User: An arginine sits in a lysine-rich loop of my target, RNA polymerase subunit sigma-70, at the site facing a nanobody binder.

Target: MTEEQKIKIRRMRLDGNGYKHIASTLILPLSTVKSYCKRNGLVGVGPVVAMNNDVSVQLGLICRNCGKRLKHTAGKKRKVFCSDKCRKQYWNLHNGGKV

Starting binder: EVQLVESGGGLVQAGDSLRLSCTASGRLRSDDVVAWFRQAPGKEREFVSVIELSDGSTDYADSVRGRFSISADSAKNTVYLQMNSLKPEDTAVYYCAVLRFPGGGYDSPGLVFVHWGQGTQVTVSS

Backbone model:
Amino acid sequence: MTEEQKIKIRRMRLDGNGYKHIASTLILPLSTVKSYCKRNGLVGVGPVVAMNNDVSVQLGLICRNCGKRLKHTAGKKRKVFCSDKCRKQYWNLHNGGKV
Amino acid sequence: EVQLVESGGGLVQAGDSLRLSCTASGRLRSDDVVAWFRQAPGKEREFVSVIELSDGSTDYADSVRGRFSISADSAKNTVYLQMNSLKPEDTAVYYCAVLRFPGGGYDSPGLVFVHWGQGTQVTVSS
Repeated sequence: MTEEQKIKIRRMRLDGNGYKHIASTLILPLSTVKSYCKRNGLVGVGPVVAMNNDVSVQLGLICRNCGKRLKHTAGKKRKVFCSDKCRKQYWNLHNGGKV
Repeated sequence: EVQLVESGGGLVQAGDSLRLSCTASGRLRSDDVVAWFRQAPGKEREFVSVIELSDGSTDYADSVRGRFSISADSAKNTVYLQMNSLKPEDTAVYYCAVLRFPGGGYDSPGLVFVHWGQGTQVTVSS
């Protein structure tokens, strides 16, 4: 799976989509989508998945855009994004491509 | 699979102390993150405290800073929340959560499993 496909799976799960709908929409095997979600903390009913993501972002543990683990450096402000690429991608999607 | 049991809740008076425990069914991993959240009736769940087991670093919500203290006992697979100078505003169901990174592998790096306990009621009367 590409990184783009992983981000799309994550976004669709956070929006409350079931595995079958995600698999058909992204043209991926159902087992591939299920396995990815099981390994990546996206298991359960949609509201629970969204809550778990919000908690993880609130604690500064995962990138707000891609869900990758953030490394915290003691004495520094907690990051919200793992890279400038993820920050730009996140804001492009939420701001309609402004700038 | 990690299962969590919270304990130590109860009914207390304002100014009292309580210690909550969160015990994991399996071993807590050295890179686990353990947090306490609470939810009062009719309110959204809110962050209370967090400990990163890797280096022991902690953080607190401003509403509890200086009154609550989080700690871990890895030998007992348990995380504690010491709650001092309790106020009626602290009345809530308290939940612990273990945030566990799945470990190596390309698909897993930076993603997190969240395992919730069932909660323990804390009631602080004036």

How do they meet?

Expert: That arginine, target Arg69, pairs with binder Asp31 and touches binder Phe101, while hydrophobic binder residues cover target Met51, Val55, Leu59 and Leu61. All structures and binding outcomes here are predicted rather than measured. Numbering is sequential along each chain, and the parent is the best design so far.

User: Is binding lower or higher after E52W?

Expert: Much higher, by prediction, so this becomes the parent. In CDR2, Glu52 forms a salt bridge with target Arg78. Tryptophan instead lies against target His72 and Arg78, while binder Asp59 takes over the bridge and binder Asp55 and Ser57 hydrogen-bond to His72. The broad ring probably suits those two flat side chains.

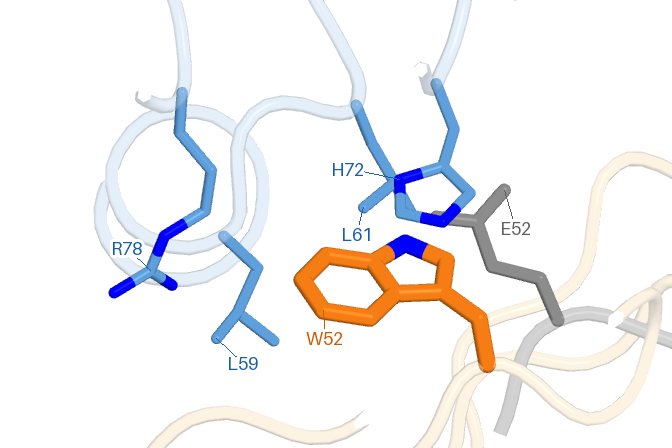
E52W near target Leu59, Leu61, His72 and Arg78, with the old side chain gray, the new orange and target residues blue. The close-ups each come from a single predicted structure, whose polar contacts are dashed; the text counts only contacts that most of the models share.

User: Does P109I+G110V+V112P undermine what the parent does well?

Expert: No, predicted binding improves, and all three CDR3 substitutions carry forward. Pro109 only grazes target Asn40, whereas isoleucine reaches target Lys6, Ile7, Arg10, Gly67 and Lys68. Val110 keeps a backbone hydrogen bond to target Gly67 and adds packing against Asn40 and Arg69. Pro112 retains target Ser56 but loses Leu61. Extra buried surface may explain the gain, though no single substitution can take the credit.

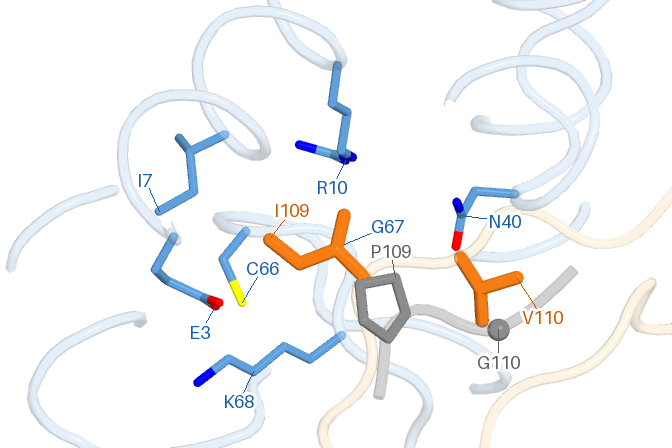
P109I+G110V near target Ile7, Arg10, Asn40 and Gly67.

User: Would D55L+Y106F+I109V be worth keeping?

Expert: No, modelled binding declines. Leu55 in CDR2 rests on target His72, which aspartate only brushes, and Phe106 in CDR3 keeps tyrosine's contacts. However, Val109 loses target Lys6, Ile7 and Arg10, and binder Ser57 loses target His72. Either loss could contribute.

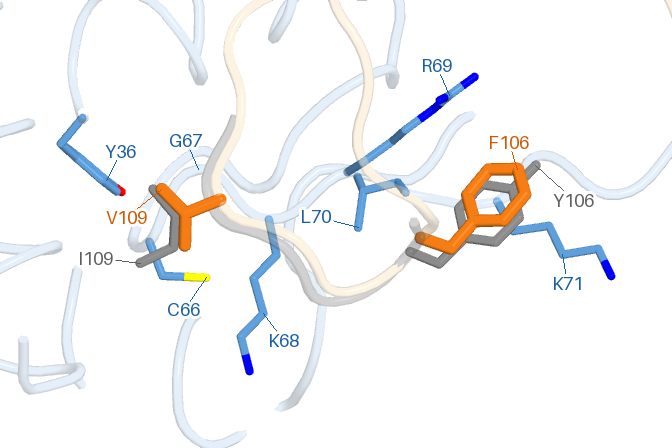
Y106F+I109V beside target Gly67 through Lys71.

User: Which way does binding move with I109D?

Expert: Sharply down, in the prediction. Isoleucine's packing on the target's first helix disappears, and the new carboxylate sits near target Glu3. Lost hydrophobic contact and charge repulsion probably act together.

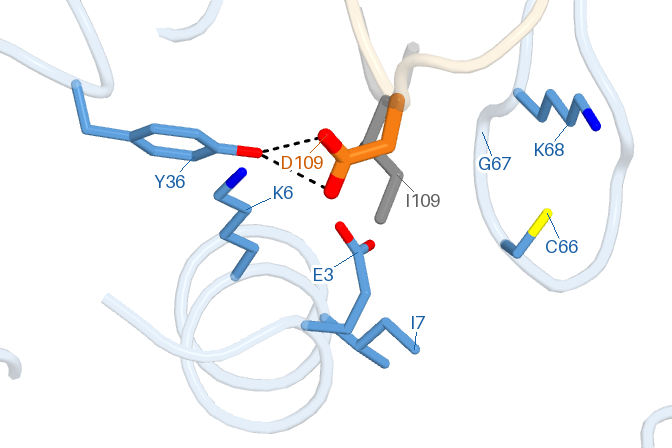
I109D near target Glu3, Lys6 and Ile7.

User: Does V50S+F101E+G103E undercut the parent?

Expert: Yes, predicted binding falls steeply. In the parent, Val50 of CDR2 covers target Leu59, Phe101 of CDR3 covers target Leu61, Ile62 and Arg69, and Gly103 skims that arginine. The variant cannot be placed reliably, so its contacts are unknown, but polar groups plausibly suit this hydrophobic patch poorly.

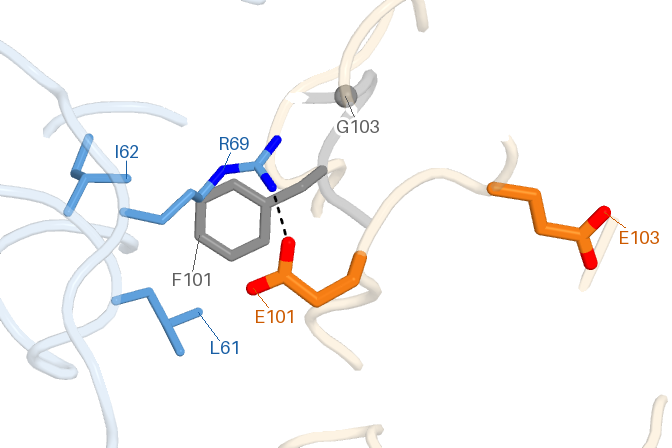
F101E+G103E with target Leu61, Ile62 and Arg69.

User: Is L111F worth adopting?

Expert: No, computed binding weakens. Leu111 in CDR3 nestles among target Gly41, Leu42, Val49, Asn52 and Asn53, with a backbone hydrogen bond to Asn40. Phenylalanine keeps Leu42 but turns toward target Arg10, Tyr36 and Gly67, losing that bond. The ring seems too bulky for leucine's niche.

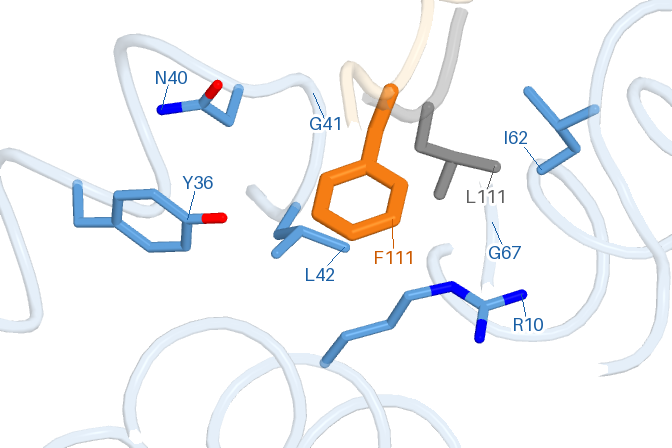
L111F among target Arg10, Tyr36, Asn40 and Leu42.

User: Is binding lower or higher after F113E?

Expert: Neither; it is predicted to be essentially the same, so the parent stays. Phe113 in CDR3 leans on target Gly41 and Val43, while glutamate merely grazes target Asn52. That aromatic packing appears dispensable.

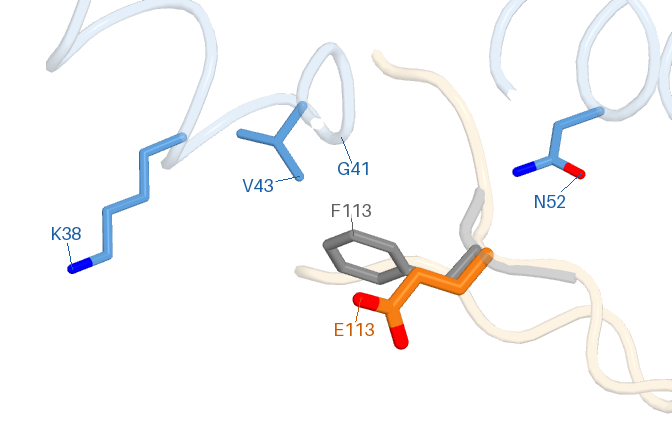
F113E near target Gly41, Val43 and Asn52.

User: Does S57T undermine the parent?

Expert: No, it keeps pace in the prediction, without replacing the parent. Both CDR2 side chains touch and hydrogen-bond to target His72, so the shared hydroxyl may suffice. Contact with target Ala74 goes, while binder Asp55 regains its bond to His72.

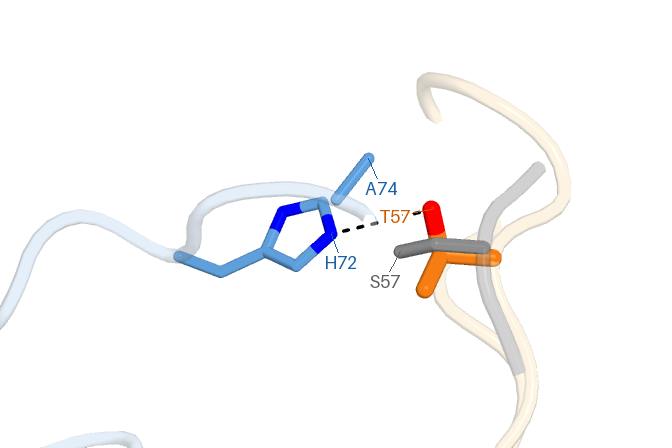
S57T beside target His72 and Ala74.

User: Would Y106D+L111N+P112R be worth keeping?

Expert: No, expected binding drops greatly, and the binder shifts position. Asp106 loses tyrosine's hold on target Arg69, Leu70 and Lys71, Asn111 leaves leucine's niche, and Arg112 loses target Ser56. Stripping several CDR3 contacts at once is the likely cause, with individual shares unresolved.

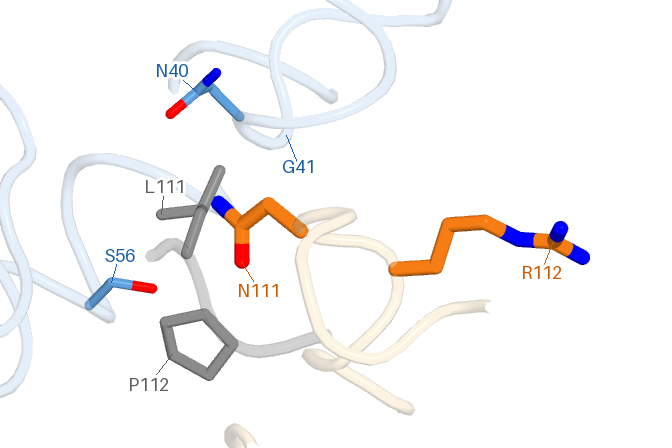
L111N+P112R near target Asn40, Gly41 and Ser56, with the old binder laid onto the new pose.

User: Does binding rise or fall with D107P?

Expert: It is predicted to fall. Asp107 in CDR3 only brushes target Lys68 and Arg69, and proline scarcely reaches target Glu3. Yet binder Val110 loses its backbone bond to target Gly67, and binder Leu111 loses target Val49, suggesting that proline distorts the loop.

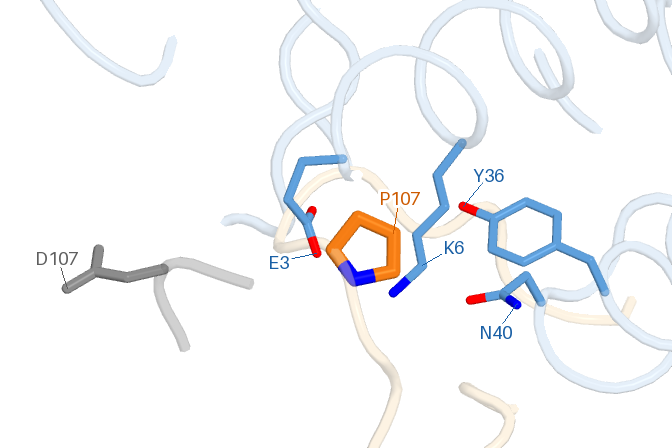
D107P near target Glu3, Lys6, Tyr36 and Asn40, with the old binder overlaid.

User: Does Y106S compromise the parent?

Expert: Yes, modelled binding declines. Tyrosine lies along target Arg69, Leu70 and Lys71, whereas serine finds no lasting contact. Backbone bonds from binder Gly104 and Val110 also vanish, and a new salt bridge from binder Asp107 to target Lys6 apparently cannot compensate.

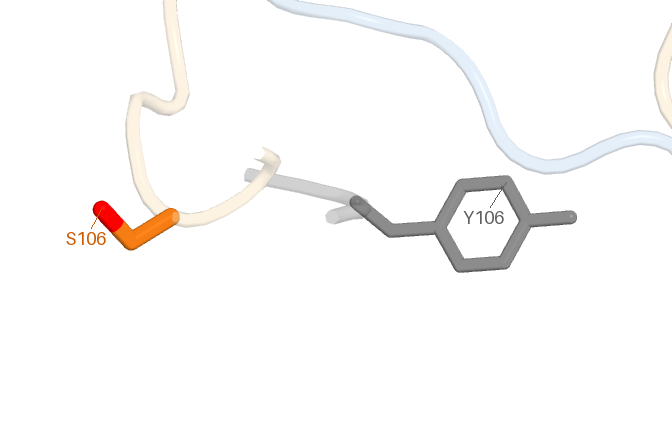
Y106S with the old binder overlaid and no target residue close enough to draw.

User: Does V114N merit keeping?

Expert: No, predicted binding is far weaker. Val114 in CDR3 rests against target Asn52, while asparagine has no stable partner. Framework contacts grow, but binder Trp52 loses target Arg78 and binder Leu99 loses target Val55. This small nonpolar residue may help seat the wider interface.

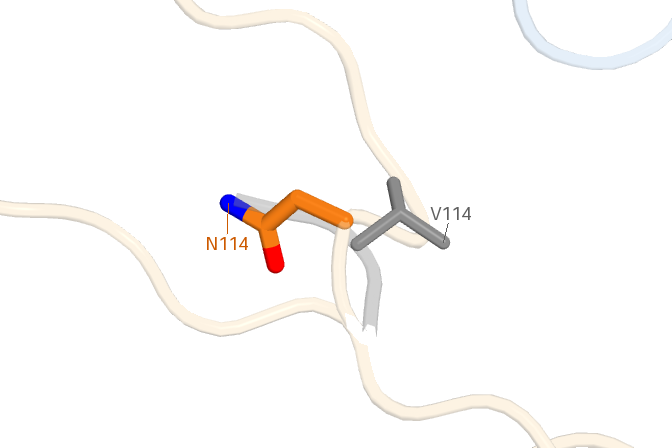
V114N with the old binder overlaid and no target residue within drawing range.

User: Is binding lower or higher after P102H?

Expert: Lower, as computed. Pro102 in CDR3 fits against target Arg39 and Asn40; histidine only skims Arg39, and binder Leu111 loses target Val49. Proline's compact, rigid ring probably fits this surface better.

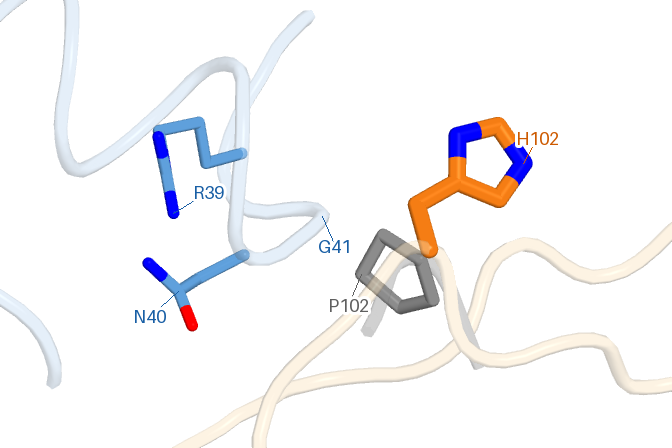
P102H beside target Arg39, Asn40 and Gly41.

User: Does F113Q undermine the parent?

Expert: No, it builds on it, with better predicted binding, and becomes the parent. Glutamine trades packing on target Gly41 and Val43 for a hydrogen bond to the Gly41 backbone. Binder Pro102 also gains Gly41, though binder Val110 loses target Asn40. An amide can donate a hydrogen bond, which may explain why glutamine helps where glutamate is neutral.

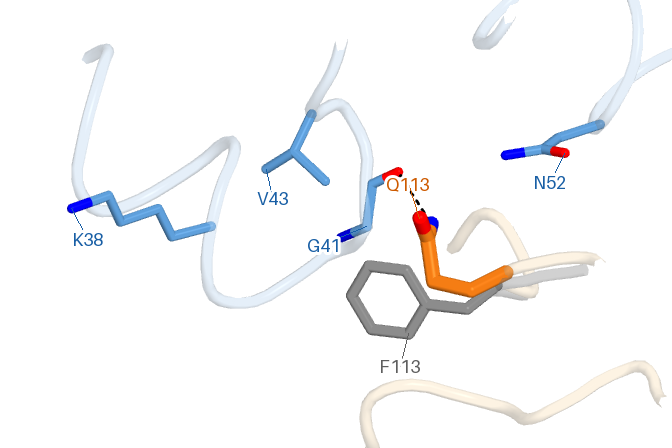
F113Q near target Gly41, Val43 and Asn52.

User: Would F101A be worth adopting?

Expert: No, modelled binding drops sharply. Binder Phe101 spans target Leu61 and Arg69, while alanine hardly reaches the arginine. The ring likely matters because it links the hydrophobic patch to the basic loop.

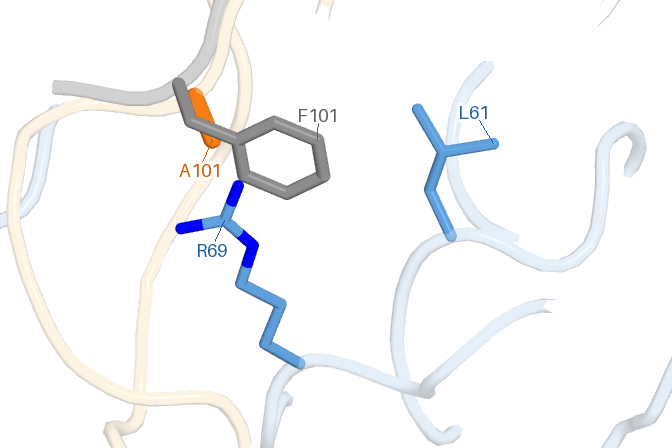
F101A beside target Leu61 and Arg69.

User: Is binding weaker or stronger after Q113P?

Expert: Much weaker, by prediction. The hydrogen bond to target Gly41 disappears, as does binder Pro102's contact there, and the new proline just grazes target Asn52. Glutamate is tolerated without that bond, so proline's backbone constraint probably adds to the cost.

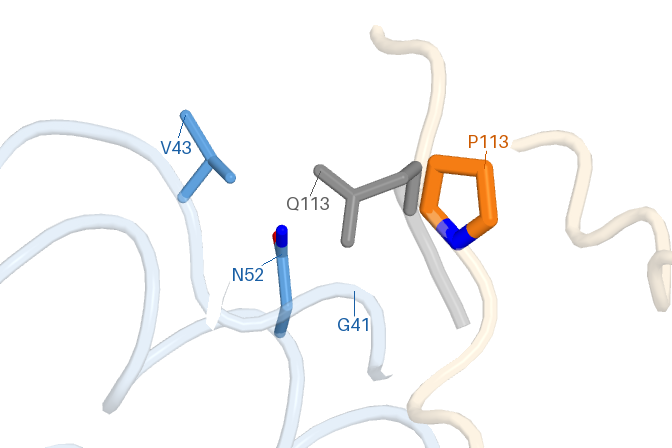
Q113P near target Gly41, Val43 and Asn52.

User: Does F101S+P102A+Y106I undercut the parent?

Expert: Yes, computed binding falls a long way. Ser101 loses target Leu61 and most contact with Arg69, Ala102 releases target Asn40 and Gly41, and Ile106 keeps only target Lys71. Binder Ile109 also leaves the target's first helix. Removing three rings plausibly loosens CDR3 as a whole.

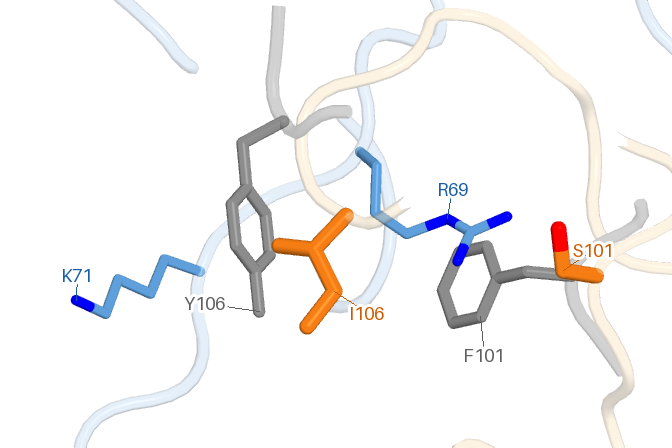
F101S+Y106I near target Arg69 and Lys71, with the old binder overlaid.

User: Is Y106D alone worth keeping?

Expert: No, predicted binding declines greatly. Aspartate gives up tyrosine's packing on target Arg69, Leu70 and Lys71 and forms no steady salt bridge in return. As with serine, the missing ring seems decisive, even beside positive charges.

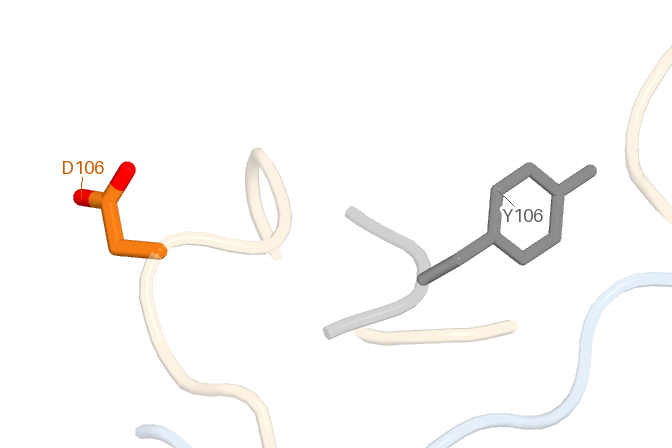
Y106D with the old binder overlaid and no target residue near enough to show.

User: Which design is best overall?

Expert: The one carrying E52W+P109I+G110V+V112P+F113Q, which has a confidently modelled interface and is predicted to bind far better than the start.

Its sequence: EVQLVESGGGLVQAGDSLRLSCTASGRLRSDDVVAWFRQAPGKEREFVSVIWLSDGSTDYADSVRGRFSISADSAKNTVYLQMNSLKPEDTAVYYCAVLRFPGGGYDSIVLPQVHWGQGTQVTVSS

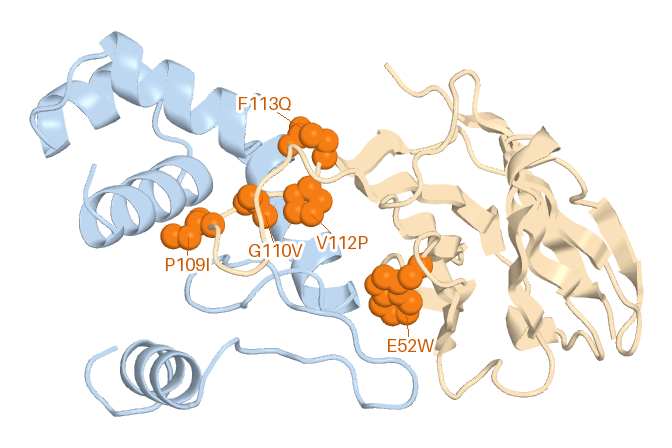
The whole final complex, with the target pale blue, the binder pale orange and substituted side chains as orange spheres.

User: What does this target want from a binder?

Expert: The predictions favor hydrophobic cover over target Met51, Val55, Leu59 and Leu61, supplied by binder residues including Phe37, Phe47, Val50, Leu99 and Trp116. Along the basic loop they favor aromatic rings: Trp52 against target His72 and Arg78, Phe101 against target Leu61 and Arg69, and Tyr106 along target Arg69 through Lys71.

Elsewhere in the binder, they prefer isoleucine at 109 to reach the target's first helix, leucine at 111, compact Pro102 and Val114, and glutamine at 113 to bond with target Gly41. Val110 and Pro112 accompany Ile109, though their separate value is untested, and either serine or threonine serves at 57.

They argue against aspartate at 106 or 109, small side chains at 101 or 106, larger rings at 102 or 111, asparagine at 114, and proline at 107 or 113.